# Shaping a nanobody interface against a bacterial thioesterase-like protein

The target is a bacterial fluoroacetyl-CoA-specific thioesterase-like domain-containing protein.

Target sequence: MERESELIGAVGFSVMTVRPGDTSLAIGIGDLPIVSTSYFVNLMESASVAAISEFLEPGETTRLVRVELEAIDAVGIGTEIRATAKCSGLSGRDLTFECDIYDGERHIAHALMKRAAVERVSFLARTAAQSFTSSKPLS

Starting nanobody, numbered sequentially rather than by an antibody scheme: EVQLVESGGGLVQPGGSLTLSCAASGFTVSQYQGAWYRQAPGKKRELVAYISSSGYTVYMKSVKGRFTISRDNAKNSVYLQMNSLRAEDTAVYYCAAGDQDEHRNYWGQGTLVTVSS

The predicted pose of the binder on its target:
Amino acid sequence: MERESELIGAVGFSVMTVRPGDTSLAIGIGDLPIVSTSYFVNLMESASVAAISEFLEPGETTRLVRVELEAIDAVGIGTEIRATAKCSGLSGRDLTFECDIYDGERHIAHALMKRAAVERVSFLARTAAQSFTSSKPLS
Amino acid sequence: EVQLVESGGGLVQPGGSLTLSCAASGFTVSQYQGAWYRQAPGKKRELVAYISSSGYTVYMKSVKGRFTISRDNAKNSVYLQMNSLRAEDTAVYYCAAGDQDEHRNYWGQGTLVTVSS
């Protein structure tokens, strides 16, 4: 992260149309034919990445490390929903985003997301090394 | 290369009208979501109007009924018709476009609208 003033207040958006395969029923997580809450997280994450992508250095990326989500209303198949994200804070390498999803003017979800900035190559190398040296059995 | 170029900003009296234009290149506007944002001095950038790829529109409350977003596929352009302008509409207006599969938004450089007597 090079410039705090460009990151704070950066905005992004992302859109999806709910398909039959996107429902809780279709993915096997409950019986309701409404969009799974996991897709709200996915869409808000997409909006957050879009908000800051132009301000990252070459080789720099971010990963989602914390989500606090409220699913306010339900969305059915065929509905187009729009996520918005605003980068509202920076602390060290951590970026905080205020995220919302709307169906038109109807408020569907709200979240606070924290993304950690990392250097892509060194992060992947460290992750591979830790997996190799882990003493825990894989489940 | 994707580019968005805004035009049509200027000085206008309260109650007046302006049309903002956003000329797109490097993509077809009918396939993307389009938006207008604005930023007044000392304020956060905020969504003014949004148009989906299918033509569905959303407006911020304070501009609903006064502003109209539209798309002209023949000119590969997005427009914001602004009527009944007020002093609080003074801001730099930015055109934005999104592709839902690329997780990236594209922005123009902005055009200044000043509403003053």

All structures and binding effects described here are computed predictions, not laboratory measurements.

## CDR1 and CDR3 along the target's strand and helix

The first candidate combines Q31D in the binder's CDR1 with Q100E in CDR3, and it is computed to be unfavorable. In the starting design, Gln31 has no consistent partner, while Gln100 rests against target Val15 and hydrogen-bonds to its backbone. The variant has no reliably predicted pose. Glutamate lacks glutamine's hydrogen-bond donor and may be costly to bury beside a valine, but its effect cannot be separated from that of Q31D. The starting design remains the incumbent, the best so far and the base for the next candidate.

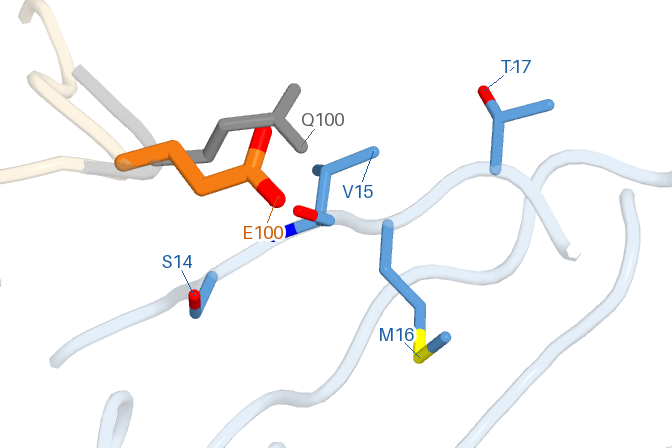
Q100E is shown with the old side chain in gray, the new one in orange, and target Ser14, Val15, Met16 and Thr17 in blue. Throughout, dashed lines are the polar contacts of just the one model drawn; the text counts only contacts that most of the models share.

N105D, in CDR3, is predicted to destabilize the complex greatly. Binder Asn105 lies against target Phe13 and hydrogen-bonds to its backbone. Aspartate has almost the same shape, yet the variant cannot be placed with confidence. A likely reason is that this spot on the strand needs a neutral amide able to donate a hydrogen bond. Asn105 stays.

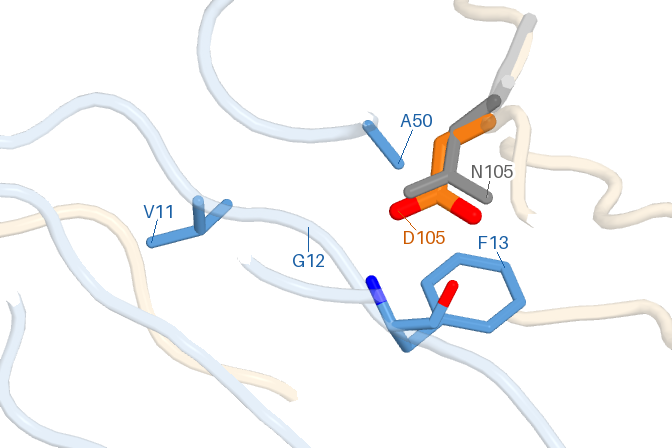
N105D is overlaid on the incumbent's pose near target Val11, Gly12, Phe13 and Ala50.

Also in CDR3, H103S is computed to be strongly unfavorable. Binder His103 reaches a target helix, where it hydrogen-bonds to Ser46 and fits against both Ser46 and Val49. Serine can form hydrogen bonds too, but probably cannot match the ring's reach and packing surface. No dependable pose emerges, and the substitution is dropped.

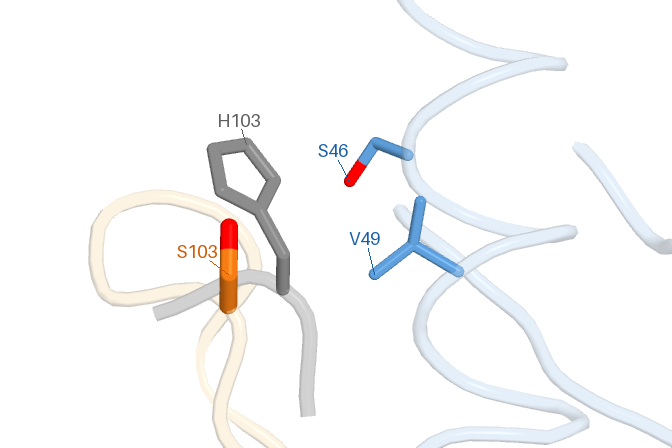
H103S is overlaid on the incumbent's pose beside target Ser46 and Val49.

Q33V, in CDR1, is predicted to stabilize the complex. Binder Gln33 contacts target Val15, whereas Val33 contacts both Val15 and Phe13. Alternate residues of a strand point the same way, so these target side chains form a continuous hydrophobic patch. A compact, branched residue plausibly suits that patch better than a long polar one. This candidate becomes the incumbent.

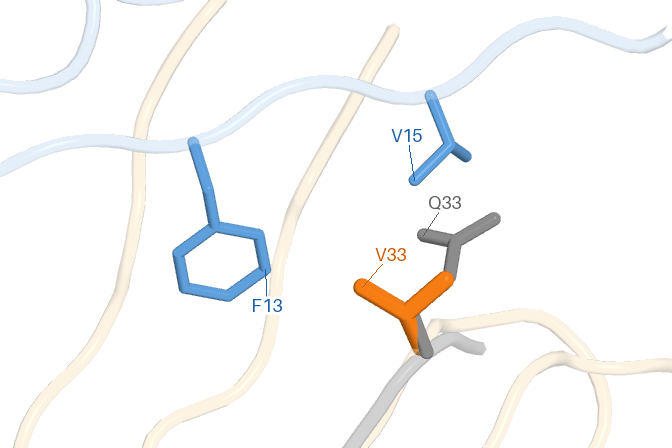
Q33V appears with target Phe13 and Val15.

Pairing V29F in CDR1 with Q100K in CDR3 leaves predicted stability essentially unchanged. Binder position 29 has no persistent contact as either valine or phenylalanine. Gln100 only grazes target Val15 in the incumbent, while Lys100 lies against it and forms a salt bridge with target Glu80. The cost of desolvating and ordering a lysine may offset those contacts, or V29F may mask a benefit. Neither substitution is kept.

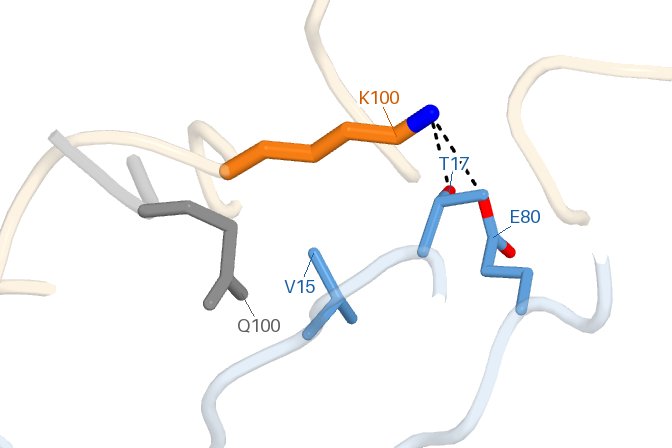
Q100K is shown near target Val15, Thr17 and Glu80, with the old binder overlaid on the new pose.

The combination of S52D in CDR2 and H103W in CDR3 is computed to be highly unfavorable. In the incumbent, binder Ser52 just brushes target Glu80, and His103 touches and hydrogen-bonds to target Ser46. Aspartate could repel Glu80, and tryptophan could be too bulky against the helix. With both changed and no trustworthy pose, either may be responsible. The incumbent stands.

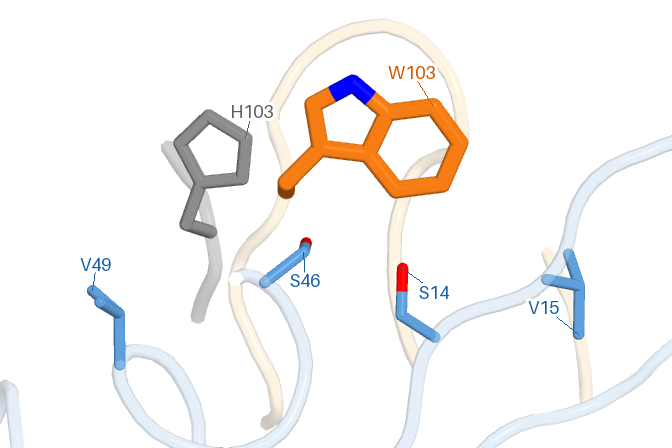
H103W is overlaid on the incumbent's pose among target Ser14, Val15, Ser46 and Val49.

R104H, the neighboring CDR3 position, is predicted to destabilize the complex severely. Binder Arg104 only skims Ala50 and Ser53 on the target helix, so its contacts do not explain why the variant loses a well-defined pose. Its charge or an influence on loop shape may matter. Arginine is retained.

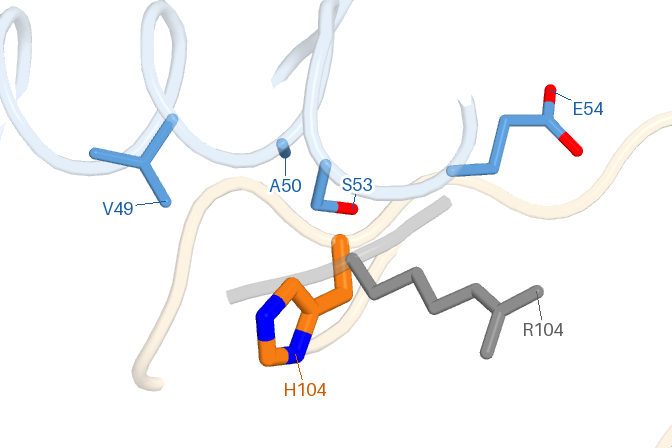
R104H is overlaid on the incumbent's pose by target Val49, Ala50, Ser53 and Glu54.

For N105H, the computed effect is strongly unfavorable. The substitution removes the binder asparagine that touches target Phe13 and bonds to its backbone, and the resulting arrangement is uncertain. Histidine can also donate a hydrogen bond, which suggests that a donor is not enough and that asparagine's size and geometry matter as well. The candidate is set aside.

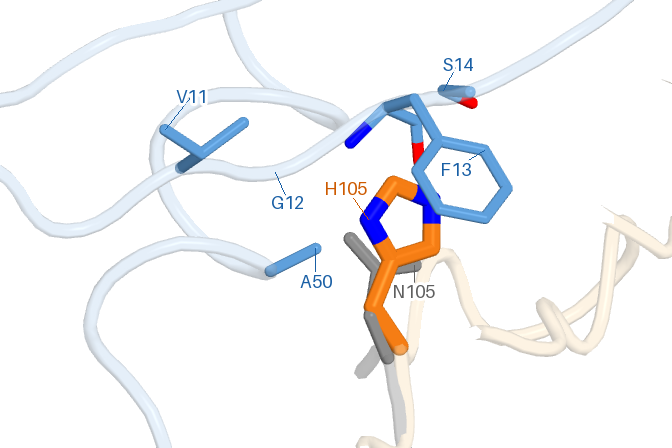
N105H is overlaid on the incumbent's pose near target Val11, Gly12, Phe13, Ser14 and Ala50.

## Around target Phe13 and Arg82

Y50W, in CDR2, is computed to be favorable. In the incumbent, binder Tyr50 hydrogen-bonds to target Glu80 and leans on Arg82. Trp50 gives up that bond but spans target Arg82 and Phe13. Meanwhile, binder Ser52 takes over hydrogen bonding to Glu80, and Gln100 gains contact with target Met16. The gain may come from covering more of Phe13 while Glu80 still has a partner. Trp50 joins Val33 in the new incumbent.

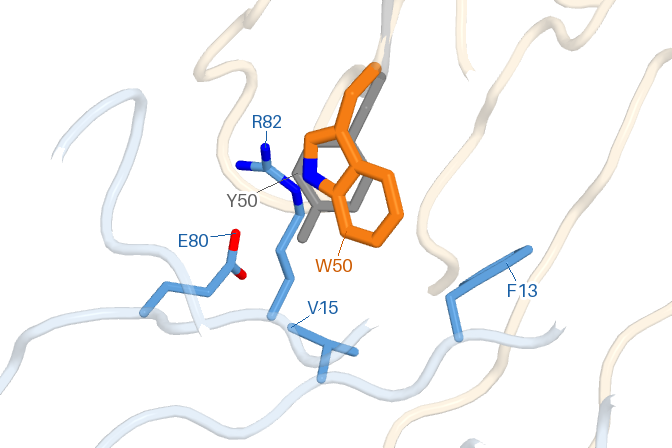
Y50W appears with target Phe13, Val15, Glu80 and Arg82.

At the base of CDR3, A96M is predicted to destabilize the complex greatly. Binder Ala96 already touches target Phe13 with only a methyl group for a side chain, and the methionine variant has no reliable pose. There may be too little room for it among the present neighbors, which include Trp50 on the same phenylalanine. The incumbent is unchanged.

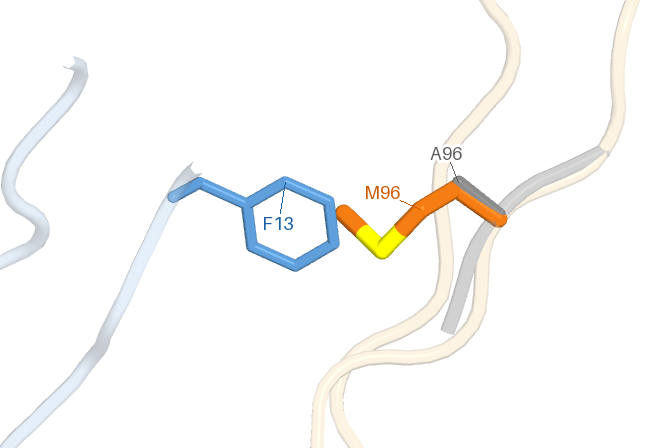
A96M is overlaid on the incumbent's pose beside target Phe13.

A96L is computed to be very unfavorable too. Leucine is chemically a good partner for target Phe13, yet putting it in place of the small alanine leaves the binder without a convincing placement. This again suggests crowding in this particular background, and Ala96 stays.

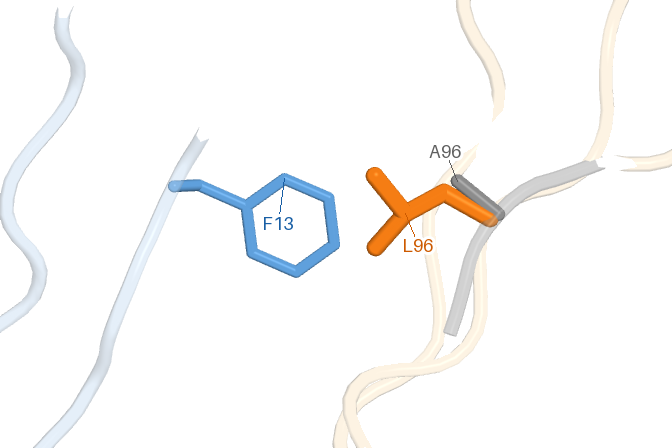
A96L is overlaid on the incumbent's pose next to target Phe13.

Together, S52G in CDR2 and N105L in CDR3 are predicted to destabilize the complex sharply. Glycine removes the hydroxyl that bonds to target Glu80. Leucine roughly preserves asparagine's shape, but its side chain cannot bond to the backbone of target Phe13. Losing these polar links is a plausible cause, although the pose is too uncertain to inspect and neither change is isolated. Both are discarded.

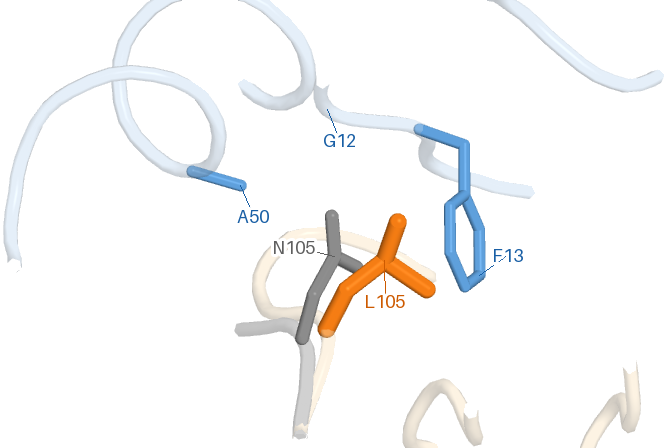
N105L is overlaid on the incumbent's pose near target Gly12, Phe13 and Ala50.

The next candidate carries V58W in CDR2 with A96P and N105D in CDR3, and is computed to be strongly unfavorable. In the incumbent, binder Val58 sits against target Arg82 and Gly104, while Ala96 and Asn105 meet target Phe13. No credible pose is predicted for the variant. N105D was damaging alone and may be sufficient here, so little can be concluded about tryptophan's bulk or proline's backbone constraint. None of the three is carried forward.

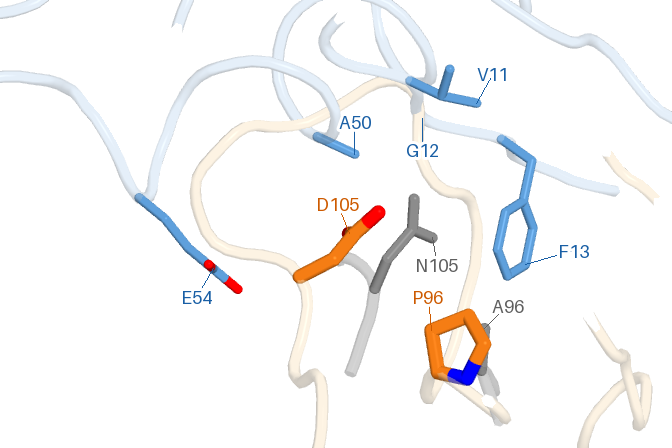
N105D and A96P are overlaid on the incumbent's pose with target Val11, Gly12, Phe13, Ala50 and Glu54.

## Across the sheet and the target's Gly104 loop

Y56L, in CDR2, is computed to be about neutral. Binder Tyr56 rests on Gly104 in a target loop, whereas Leu56 makes no lasting contact. Since that contact disappears at no evident cost, it probably contributes little. The incumbent keeps Tyr56.

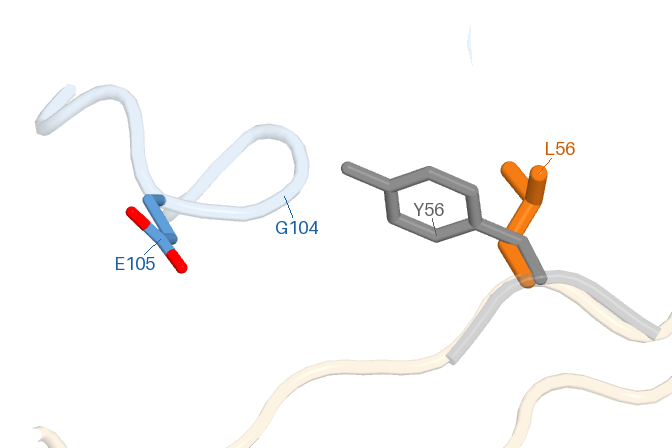
Y56L is shown with target Gly104 and Glu105.

With Q100V in CDR3, predicted stability again stays about the same. Binder Gln100 touches target Val15 and Met16, and valine retains only the Val15 contact. Modest nonpolar packing seems to be enough here, with no need for the amide. Gln100 remains in place.

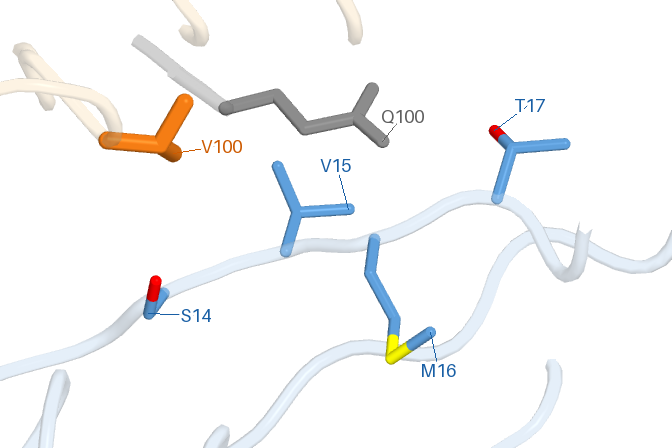
Q100V appears alongside target Ser14, Val15, Met16 and Thr17.

Combining W50Y and Y56K in CDR2 with A96M in CDR3 is predicted to stabilize the complex. The restored Tyr50 keeps tryptophan's contacts with target Phe13 and Arg82, and Met96 touches Phe13 as alanine did. Binder position 56 switches from target Gly104 to Glu80, where the lysine packs beside an opposite charge without a modelled salt bridge.

Other contacts shift as well. Binder framework residue Leu47 now meets target Phe13 and Arg82, and Gln100 hydrogen-bonds to target Ser14. Binder Tyr37 leaves target Val11 and Phe13, while Val58 leaves target Gly104.

A96M alone was strongly unfavorable with Trp50 present, so its effect evidently depends on its surroundings. The smaller tyrosine may leave room for methionine around Phe13, though Lys56 could also contribute and no single substitution can take the credit. All three pass into the new incumbent.

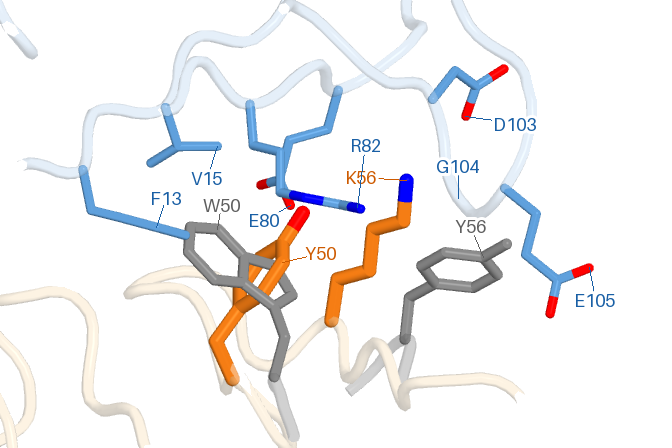
W50Y and Y56K are shown with target Phe13, Val15, Glu80, Arg82, Asp103, Gly104 and Glu105.

## CDR1 and the helix-facing side of CDR3

Q31D with V33T, both in CDR1, is computed to be favorable. Binder position 31 has no regular target partner before or after. Thr33 keeps valine's contact with target Phe13 but loses the one with Val15, and binder Gln100 stops packing against target Ser14. These contacts do not explain the gain. Threonine does preserve valine's compact, branched shape, which may matter more here than being wholly nonpolar. The pair is adopted into the incumbent.

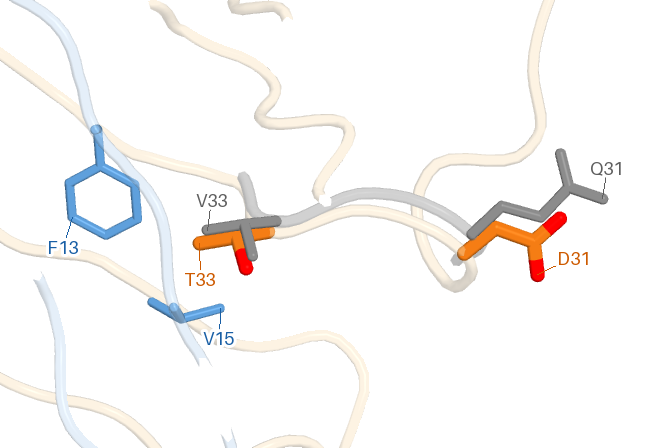
V33T and Q31D appear with target Phe13 and Val15.

In CDR3, H103L with R104H is predicted to destabilize the complex severely. The incumbent's His103 hydrogen-bonds to target Ser46, packs against Ser46 and Val49, and shares a backbone-to-backbone hydrogen bond with target Ala50. Binder Arg104 has only glancing contact with target Ala50 and Ser53. Leucine cannot supply the side-chain hydrogen bond, but R104H was very damaging alone, so the loss of a reliable pose cannot be pinned on H103L. The incumbent is retained.

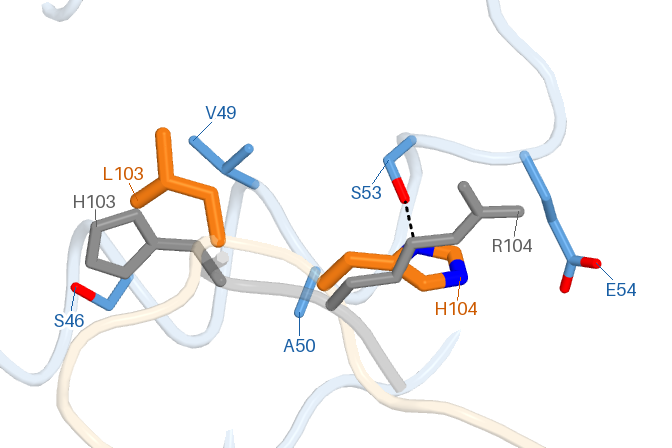
H103L and R104H are overlaid on the incumbent's pose by target Ser46, Val49, Ala50, Ser53 and Glu54.

## The whole interface

The best design overall differs from the start by Q31D, Q33T, Y56K and A96M. It is computed to be far more favorable than the starting nanobody, and its interface is predicted with confidence.

Final sequence: EVQLVESGGGLVQPGGSLTLSCAASGFTVSDYTGAWYRQAPGKKRELVAYISSSGKTVYMKSVKGRFTISRDNAKNSVYLQMNSLRAEDTAVYYCMAGDQDEHRNYWGQGTLVTVSS

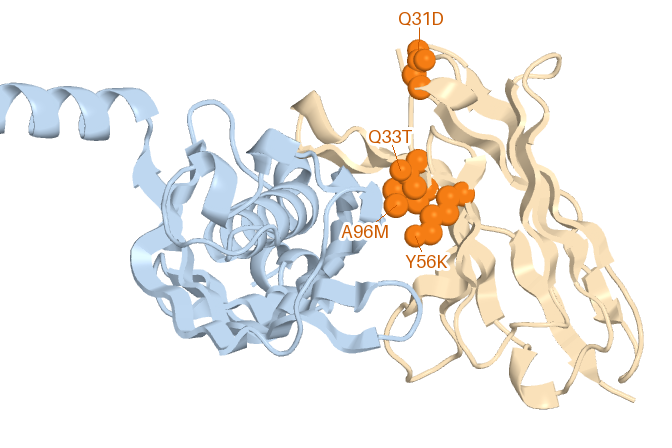
The final complex shows the target in pale blue and the binder in pale orange, with side chains that differ from the start as orange spheres.

The predictions favor a binder that surrounds target Phe13 with closely fitted side chains, here Thr33, Leu47, Tyr50, Met96 and Asn105. Binder position 33 does well with a small, branched residue, and position 50 with an aromatic ring that also reaches target Arg82. Positions 50 and 96 are best chosen together: tryptophan works with alanine, and tyrosine works with methionine when Lys56 is also present.

In CDR3, the predictions favor keeping the amide of Asn105 against the target strand's backbone and the ring of His103 against target Ser46 and Val49. Arg104 is worth keeping despite its sparse contacts. Elsewhere, binder Ser52 and Lys56 offer target Glu80 a hydroxyl and a positive charge, while Trp107 covers target Val11. Binder positions 56 and 100 appear the most tolerant of the contact sites tried.

The changes to avoid, by these predictions, are replacing binder Asn105 even with a similar shape, shrinking His103 to serine, swapping Arg104 for histidine, and pairing a large residue at 96 with Trp50. Acidic residues at binder positions 52 and 100 also deserve caution, although each appears only alongside another substitution.